# Designing a nanobody against a bacterial prolyl isomerase

The target is a bacterial peptidyl-prolyl cis-trans isomerase, an enzyme that helps proteins fold. The site is a pocket with aromatic and aliphatic walls, bordered by charged residues and a loop rich in glycine and proline.

Target sequence: MAAAPTTEKLPSGVIVEHVTQGTGAQPAADDVVKVNYRGTLPNGTEFDSSAKHGGPATFPLNRVIPCWTQGVQKMKVGGKAKLTCPAATAYGERGVGPIPPNTDLTFEVELVGIVK

Starting nanobody: QVQLVEYGGGSVQAGGYLRLSCVASGSTSSIHWMGWYRQAPGKERELVASITNDGTIYYADSVKGRFTISRDNAKNTVYLQMNSLKPEDTAVYYCAAGDHIILGDLYWGQGTQVTVSS

A model of the two together, with the target as the first chain:
């Protein structure tokens, strides 16, 4: 049974909603993580996913958008969480690729593992 | 490494058209989207249009209906057809590309000047 609170709001405004609590290791900011993910715009449009890249992807947590650096550190391996990313913790006023300026993002993230 | 080179800039009269192209070379298998930004004097660089490998397209409101982005995946090339040009479109246009959106790093071209005279 899940016992911990399922939602955390971080000082930056990032919200971590734990859908499934993981039981494995918890990553630190300097770890490389392996994840499945799906990113959506506020209107629900998917802008990216790990499936579009052929399956689970690996990212150094210190090289991703701040929302992920902060939010994924709250997860444990085996867990799934919904991250709500204020624009300031994502791509801010400039935008990137399919993401317009000043756009809050939502990610569904499954932490598959930590790569050593 | 990925290198991006822009082509097609120049000067035109208002109401005219230009077509920009951007050719990517190097480790291009890691590119999952390409796009165009522009920077007018004294302003921040702004996203104009982008296209992902699967064909998802974004346009800034200021260019919708006038600009069209397209790509040729076999040539690692993205195009920006700019119609009904206005003096307000005057800027240096930069090609950009990225891998996974989550990664913060982008590749940038050196830019090409577009000047629209009234």
């Amino acid at each position: 049974m899940a016992a911990a609170p399922t939602t955390e709001k971080l000082p930056s405004g990032v919200i971590v909603e734990h859908v499934t609590q993981g039981t494995g290791a918890q990553p630190a900011a300097d770890d490389v993580v392996k994840v499945n993910y799906r990113g959506t715009l506020p209107n629900g449009t998917e802008f990216d996913s790990s499936a579009k890249h052929g399956g689970p992807a690996t990212f150094p947590l210190n090289r991703v958008i701040p929302c992920w650096t902060q939010g994924v550190q709250k997860m444990k391996v085996g867990g799934k969480a919904k991250l709500t990313c204020p624009a300031a913790t994502a791509y801010g006023e400039r935008g990137v690729g399919p993401i317009p300026p000043n756009t809050d993002l939502t990610f569904e993230v499954e932490l598959v593992g930590i790569v050593k | 490494q990925v290198q991006l080179v822009e082509y097609g800039g120049g000067s035109v009269q208002a109401g005219g058209y230009l077509r920009l192209s951007c050719v990517a070379s190097g480790s291009t298998s890691s590119i999952h989207w390409m796009g165009w930004y522009r920077q007018a004097p004294g302003k921040e660089r702004e996203l104009v249009a982008s296209i992902t490998n699967d064909g998802t397209i974004y346009y800034a409101d200021s260019v919708k209906g006038r600009f069209t982005i397209s790509r040729d995946n076999a040539k690692n090339t993205v195009y920006l057809q700019m119609n009904s040009l206005k003096p307000e479109d005057t800027a240096v246009y930069y090609c950009a590309a990225g891998d996974h959106i989550i990664l913060g790093d982008l590749y940038w071209g050196q830019g090409t000047q577009v000047t629209v005279s009234s």

Numbering runs sequentially along each chain, without an antibody scheme. Every structure and binding effect here is computed, so treat each as a plausible guess rather than a measurement. Replacements are always in the nanobody, and each mutant is made from and compared with the running best.

## 1. What does isoleucine 102 to methionine do in CDR3?

Result: Predicted binding barely changes. Ile102 sits in the pocket against target Tyr37, Phe59, Val64, Trp68 and Phe107. Methionine, also hydrophobic, loses Phe107 but keeps the rest and adds a backbone hydrogen bond to target Tyr91. Isoleucine stays.

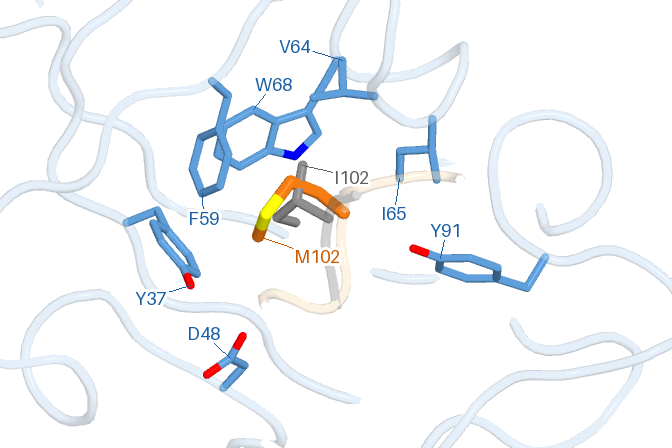
Isoleucine 102 to methionine near target Phe59, Val64 and Trp68, with the old side chain gray, the new orange and the target blue. Throughout, dashed lines are the polar contacts of just the one model drawn; a bond that most other predictions lack is treated as absent in the text.

## 2. What about aspartate 99 to serine with leucine 103 to phenylalanine, both in CDR3?

Result: The pair is expected to make little difference. Serine gives up a marginal contact with target His53. Phenylalanine keeps leucine's contact with target Phe59 and also reaches Pro60, Arg63 and Tyr91. The extra contacts bring no net gain, and neither replacement is kept.

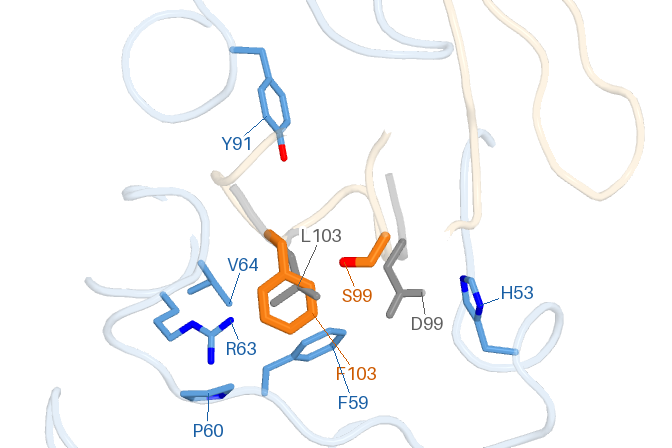
Aspartate 99 to serine and leucine 103 to phenylalanine, with target His53, Phe59, Pro60 and Arg63.

## 3. How does tyrosine 58 to lysine in CDR2 fare with aspartate 105 to histidine in CDR3?

Result: This mutant is predicted to weaken binding and is dropped. Tyr58 rests on target Pro100, a typical ring-on-proline pairing, while Asp105 grazes target Arg63. The mutant cannot be placed reliably, and either replacement could be responsible.

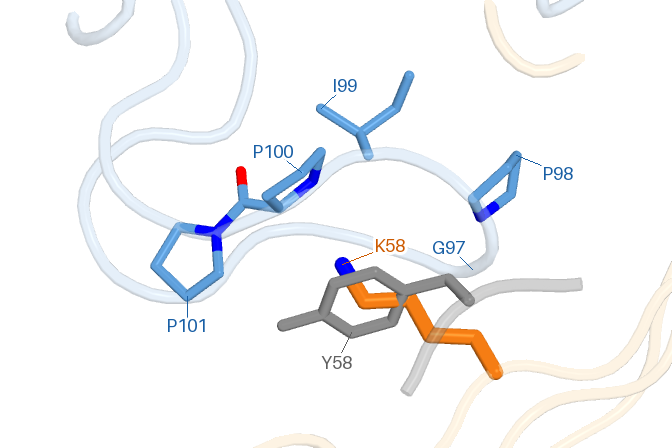
Tyrosine 58 to lysine beside target Pro98, Pro100 and Pro101.

## 4. What happens with glycine 104 to proline in CDR3?

Result: Predicted binding strengthens greatly, making this the running best. Glycine offers only a backbone hydrogen bond to target Arg63. Proline trades it for packing against target Val64 and Tyr91, and several framework and CDR contacts shift. Covering that hydrophobic edge probably contributes to the gain.

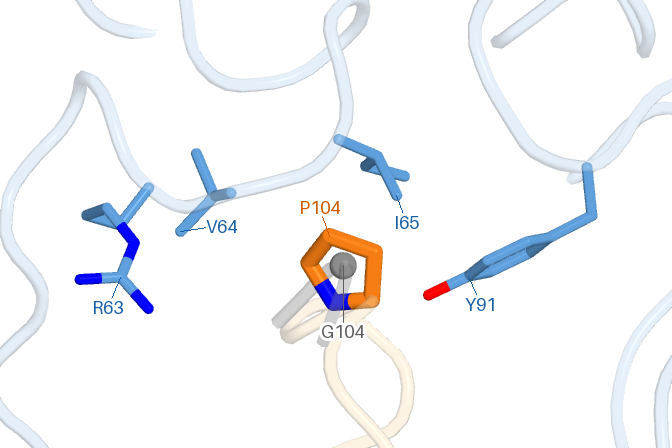
Glycine 104 to proline beside target Arg63, Val64 and Tyr91.

## 5. How does CDR2 respond to serine 50 to leucine with threonine 52 to asparagine?

Result: The pair is expected to hurt badly and is discarded. Ser50 hydrogen-bonds to the backbone of target Gly97, and Thr52 lies against target Pro98. No dependable pose emerges for the mutant. Leucine may crowd this loop, though asparagine could share the blame.

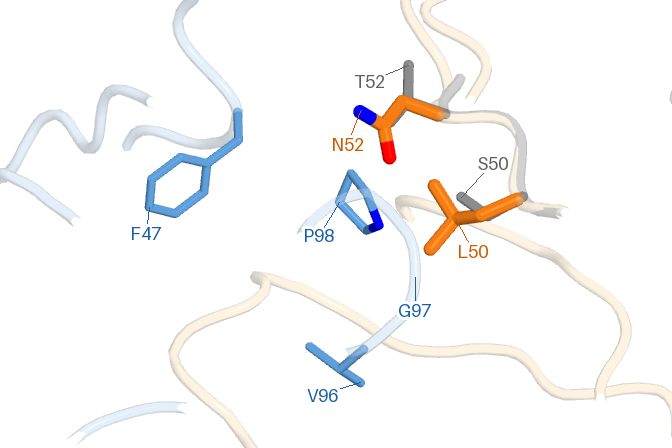
Serine 50 to leucine and threonine 52 to asparagine, laid onto the earlier pose near target Gly97 and Pro98.

## 6. What follows from leucine 106 to tryptophan in CDR3?

Result: The model predicts much weaker binding, so leucine remains. Both side chains touch target Val96, and tryptophan adds Tyr91 and Arg94, while nanobody Leu47 loses target Gly97. The bulky ring may disturb how the target loop sits.

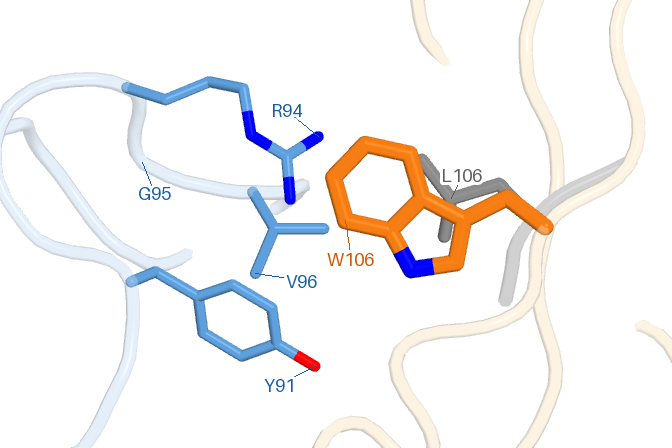
Leucine 106 to tryptophan beside target Tyr91, Arg94 and Val96.

## 7. What does histidine 32 to tyrosine do in CDR1?

Result: It is expected to help and joins the running best. Histidine touches only target His53 here. Tyrosine also lies against target Asp48 and Lys52 and hydrogen-bonds to the Phe47 backbone. A ring with a polar tip seems well suited to this rim.

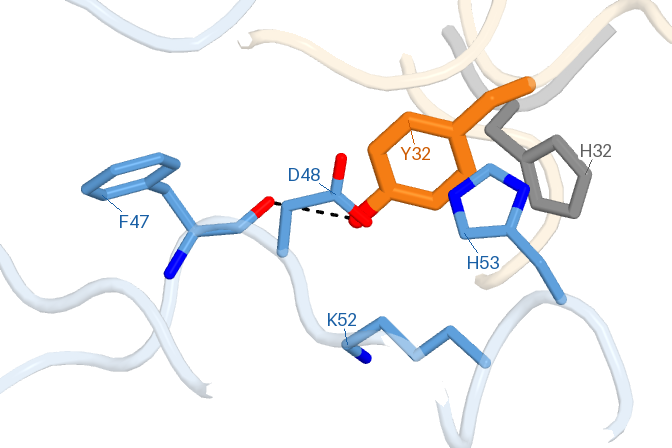
Histidine 32 to tyrosine beside target Phe47, Asp48, Lys52 and His53.

## 8. What about asparagine 53 to arginine in CDR2?

Result: Predicted binding holds level, and asparagine stays. It has no consistent partner, whereas arginine hydrogen-bonds to the backbone of target Lys52. Nanobody Asp99 meanwhile loses a hydrogen bond to target His53, which may offset the new one.

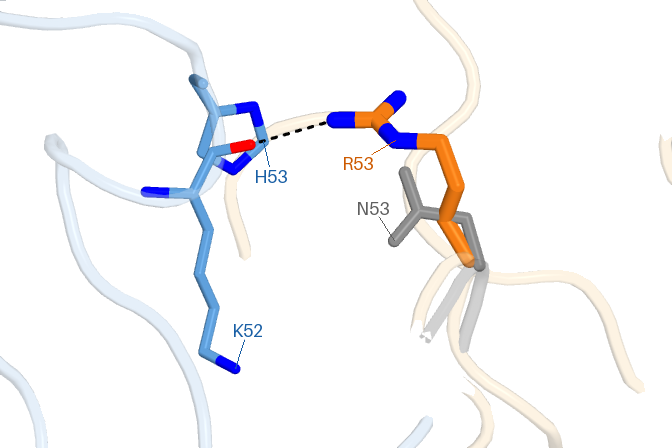
Asparagine 53 to arginine near target Lys52 and His53.

## 9. How does aspartate 54 to threonine in CDR2 combine with proline 104 to threonine in CDR3?

Result: Little change in binding is expected, and neither is adopted. Thr54 gives up aspartate's salt bridge to target Lys52. Thr104 leaves target Tyr91 but keeps Val64, adds Ile65 and hydrogen-bonds to the Arg63 backbone. Either both replacements are tolerated or their effects cancel.

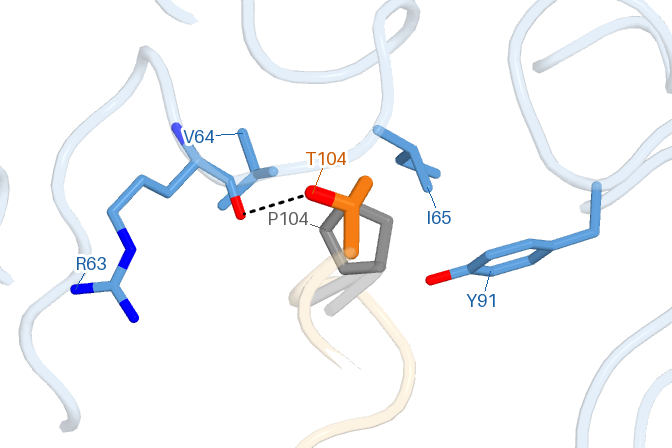
Proline 104 to threonine beside target Arg63, Val64, Ile65 and Tyr91.

## 10. What does proline 104 to glutamate do alone?

Result: Again predicted binding is about the same, so proline remains. Glutamate loses target Tyr91, touches Val64 and Ile65, and forms a backbone hydrogen bond with Arg63. Proline, threonine and glutamate all reach Val64, suggesting that a side chain there matters more than proline's rigidity.

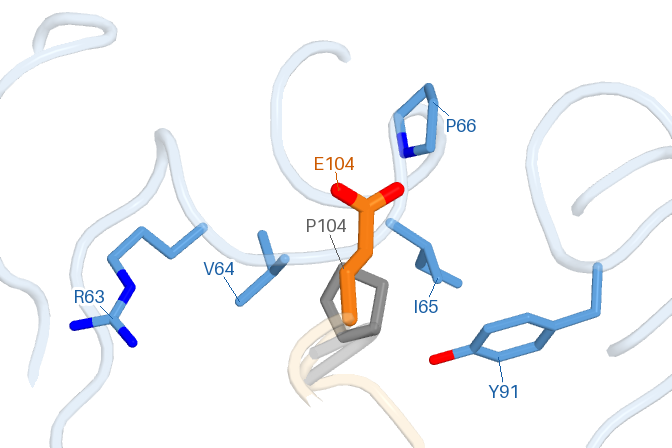
Proline 104 to glutamate beside target Arg63, Val64, Ile65 and Tyr91.

## 11. What comes of threonine 56 to leucine in CDR2 with isoleucine 101 to valine in CDR3?

Result: Together they are predicted to strengthen binding, and both enter the running best. Thr56 has no lasting contact, while leucine reaches target Thr45 and Phe47. Valine preserves isoleucine's contacts with target Phe47, Asp48, Tyr91, Pro98 and Ile99. The new hydrophobic packing is a plausible cause, but this mutant cannot separate the two replacements.

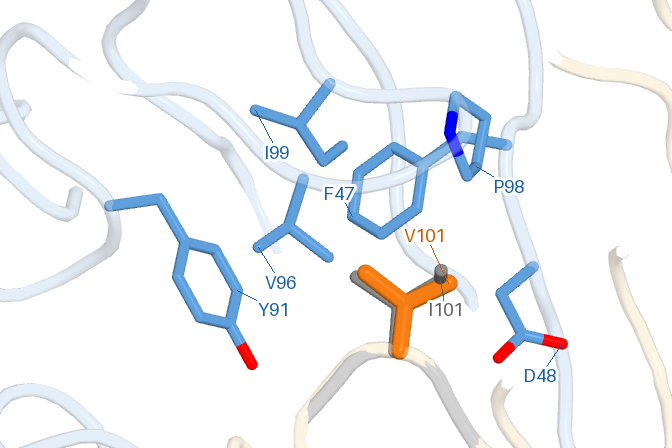
Isoleucine 101 to valine among target Phe47, Asp48, Pro98 and Ile99.

## 12. What about serine 50 to methionine in CDR2 with aspartate 105 to tyrosine in CDR3?

Result: This combination is expected to hurt and is set aside. Methionine touches target Gly97 and Pro98 but lacks serine's hydrogen bond, and its neighbours lose contacts with the same loop. Tyrosine forfeits the salt bridge that Asp105 now makes with target Arg63. Either loss could matter.

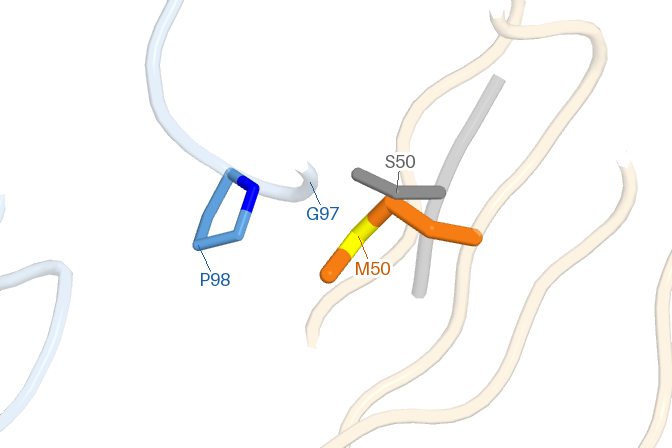
Serine 50 to methionine against target Gly97 and Pro98.

## 13. How does leucine 56 to glutamate fare in CDR2?

Result: Binding is predicted to weaken, so leucine stays. Glutamate loses the contacts with target Thr45 and Phe47 and finds no others. A charged group presumably suits the face of Phe47 poorly, supporting a hydrophobic residue here.

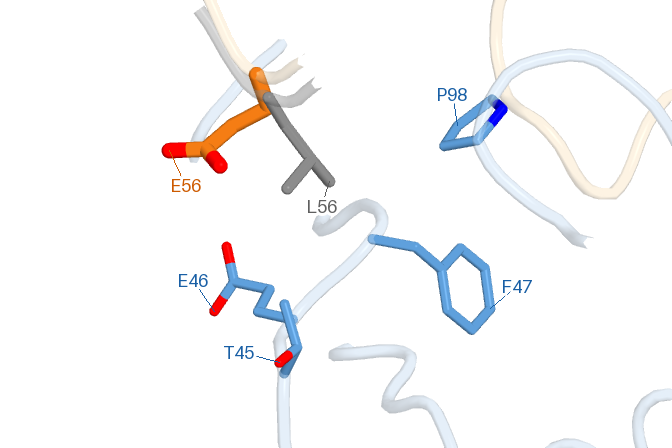
Leucine 56 to glutamate near target Thr45, Glu46 and Phe47.

## 14. What happens on reverting tyrosine 32 to histidine in CDR1?

Result: No real change in binding is predicted, and tyrosine is retained. Histidine misses target Lys52 but keeps His53 and now hydrogen-bonds to Asp48 and the Phe47 backbone. It lacked those bonds in mutant 7's parent, so tyrosine's advantage apparently depends on the surrounding design.

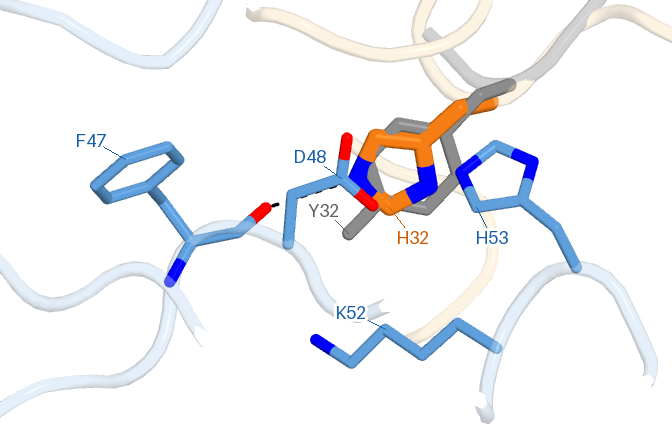
Tyrosine 32 to histidine beside target Phe47, Asp48, Lys52 and His53.

## 15. What does serine 50 to arginine do in CDR2?

Result: It is expected to hurt severely and is rejected. Arginine keeps the hydrogen bond to target Gly97 and adds Pro98, but nanobody Leu47, Leu56 and Tyr58 each lose a contact. All three mutants enlarging position 50 fare worse, which suggests limited room, although only this one changes it alone.

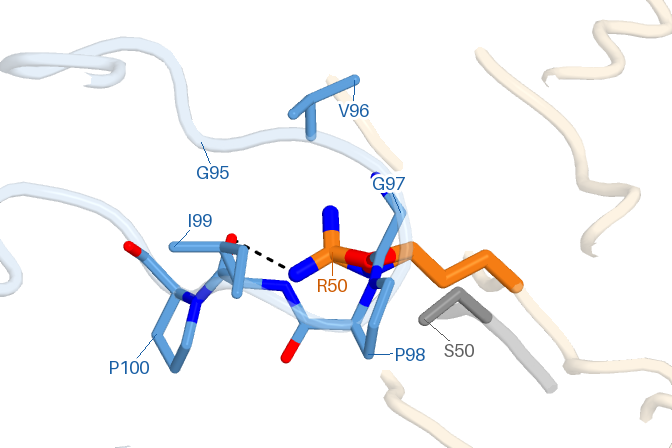
Serine 50 to arginine against target Val96, Gly97 and Pro98.

## 16. What about leucine 103 to glutamate in CDR3?

Result: The expected effect on binding is negligible, and leucine remains. Glutamate still lies against target Phe59, though a backbone hydrogen bond to target Tyr91 disappears. With phenylalanine also accepted in mutant 2, this position looks permissive.

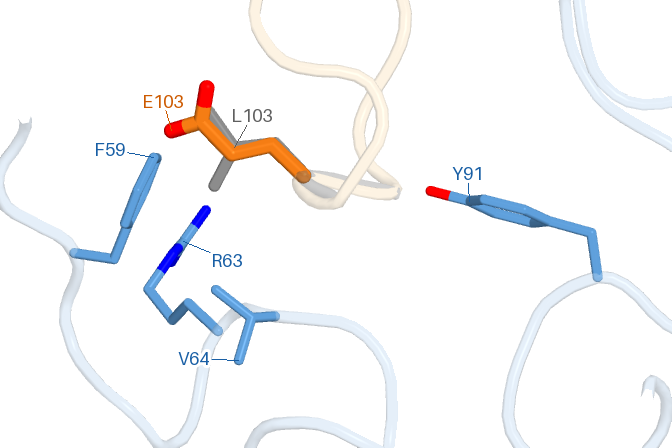
Leucine 103 to glutamate near target Phe59 and Tyr91.

## 17. How does CDR1 respond to tyrosine 32 to aspartate?

Result: Predicted binding weakens sharply, so tyrosine stays. Aspartate forms a salt bridge with target Lys52 but loses the bond to the Phe47 backbone and brings its negative charge close to target Asp48. Repulsion and the missing ring probably outweigh the salt bridge.

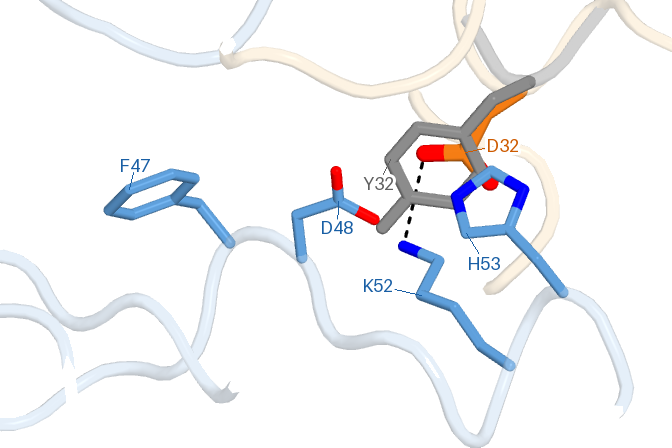
Tyrosine 32 to aspartate beside target Asp48, Lys52 and His53.

## 18. What does aspartate 105 to glutamate do in CDR3?

Result: Binding is expected to stay much the same, and aspartate is kept. Both acids form a salt bridge with target Arg63, whose flexible side chain can probably accommodate either length.

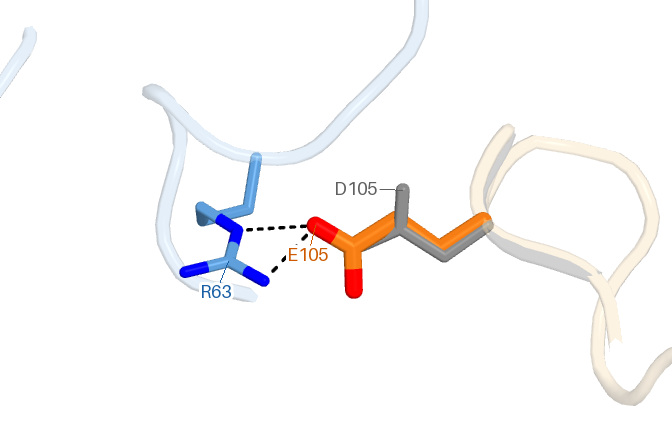
Aspartate 105 to glutamate beside target Arg63.

## What this target wants from a binder

The best design overall is mutant 11, carrying Tyr32, Leu56, Val101 and Pro104. It has a confidently modelled interface and is predicted to bind far more strongly than the start.

Final nanobody: QVQLVEYGGGSVQAGGYLRLSCVASGSTSSIYWMGWYRQAPGKERELVASITNDGLIYYADSVKGRFTISRDNAKNTVYLQMNSLKPEDTAVYYCAAGDHVILPDLYWGQGTQVTVSS

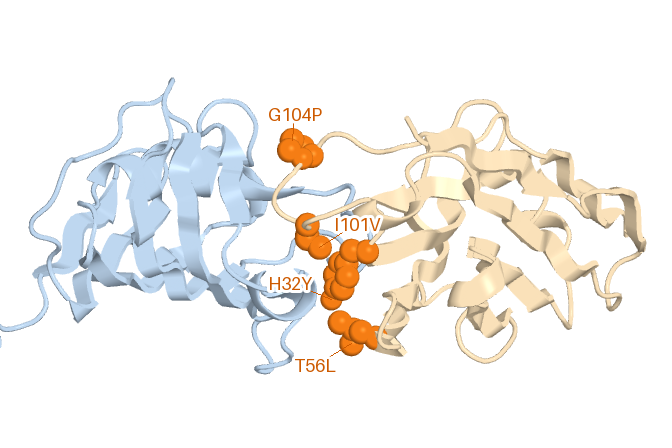
The final complex, with the target pale blue, the nanobody pale orange and side chains that differ from the start as orange spheres.

The predictions favor a CDR3 that fills the pocket with hydrophobic residues at 101 and 102, alongside His100, which is never varied. They favor a side chain at 104 against target Val64, with proline, threonine or glutamate all serving, while 103 is forgiving.

Around the rim, they favor tyrosine or histidine at 32, leucine at 56 against target Phe47, and a small serine at 50 against target Gly97. Tyr58 and an acid at 105 facing target Arg63 look worth keeping, though they are removed only in double mutants.

The predictions argue against bulk at 50, tryptophan at 106, aspartate at 32 and glutamate at 56. An added contact can accompany weaker predicted binding when the replacement crowds its neighbours or puts like charges together.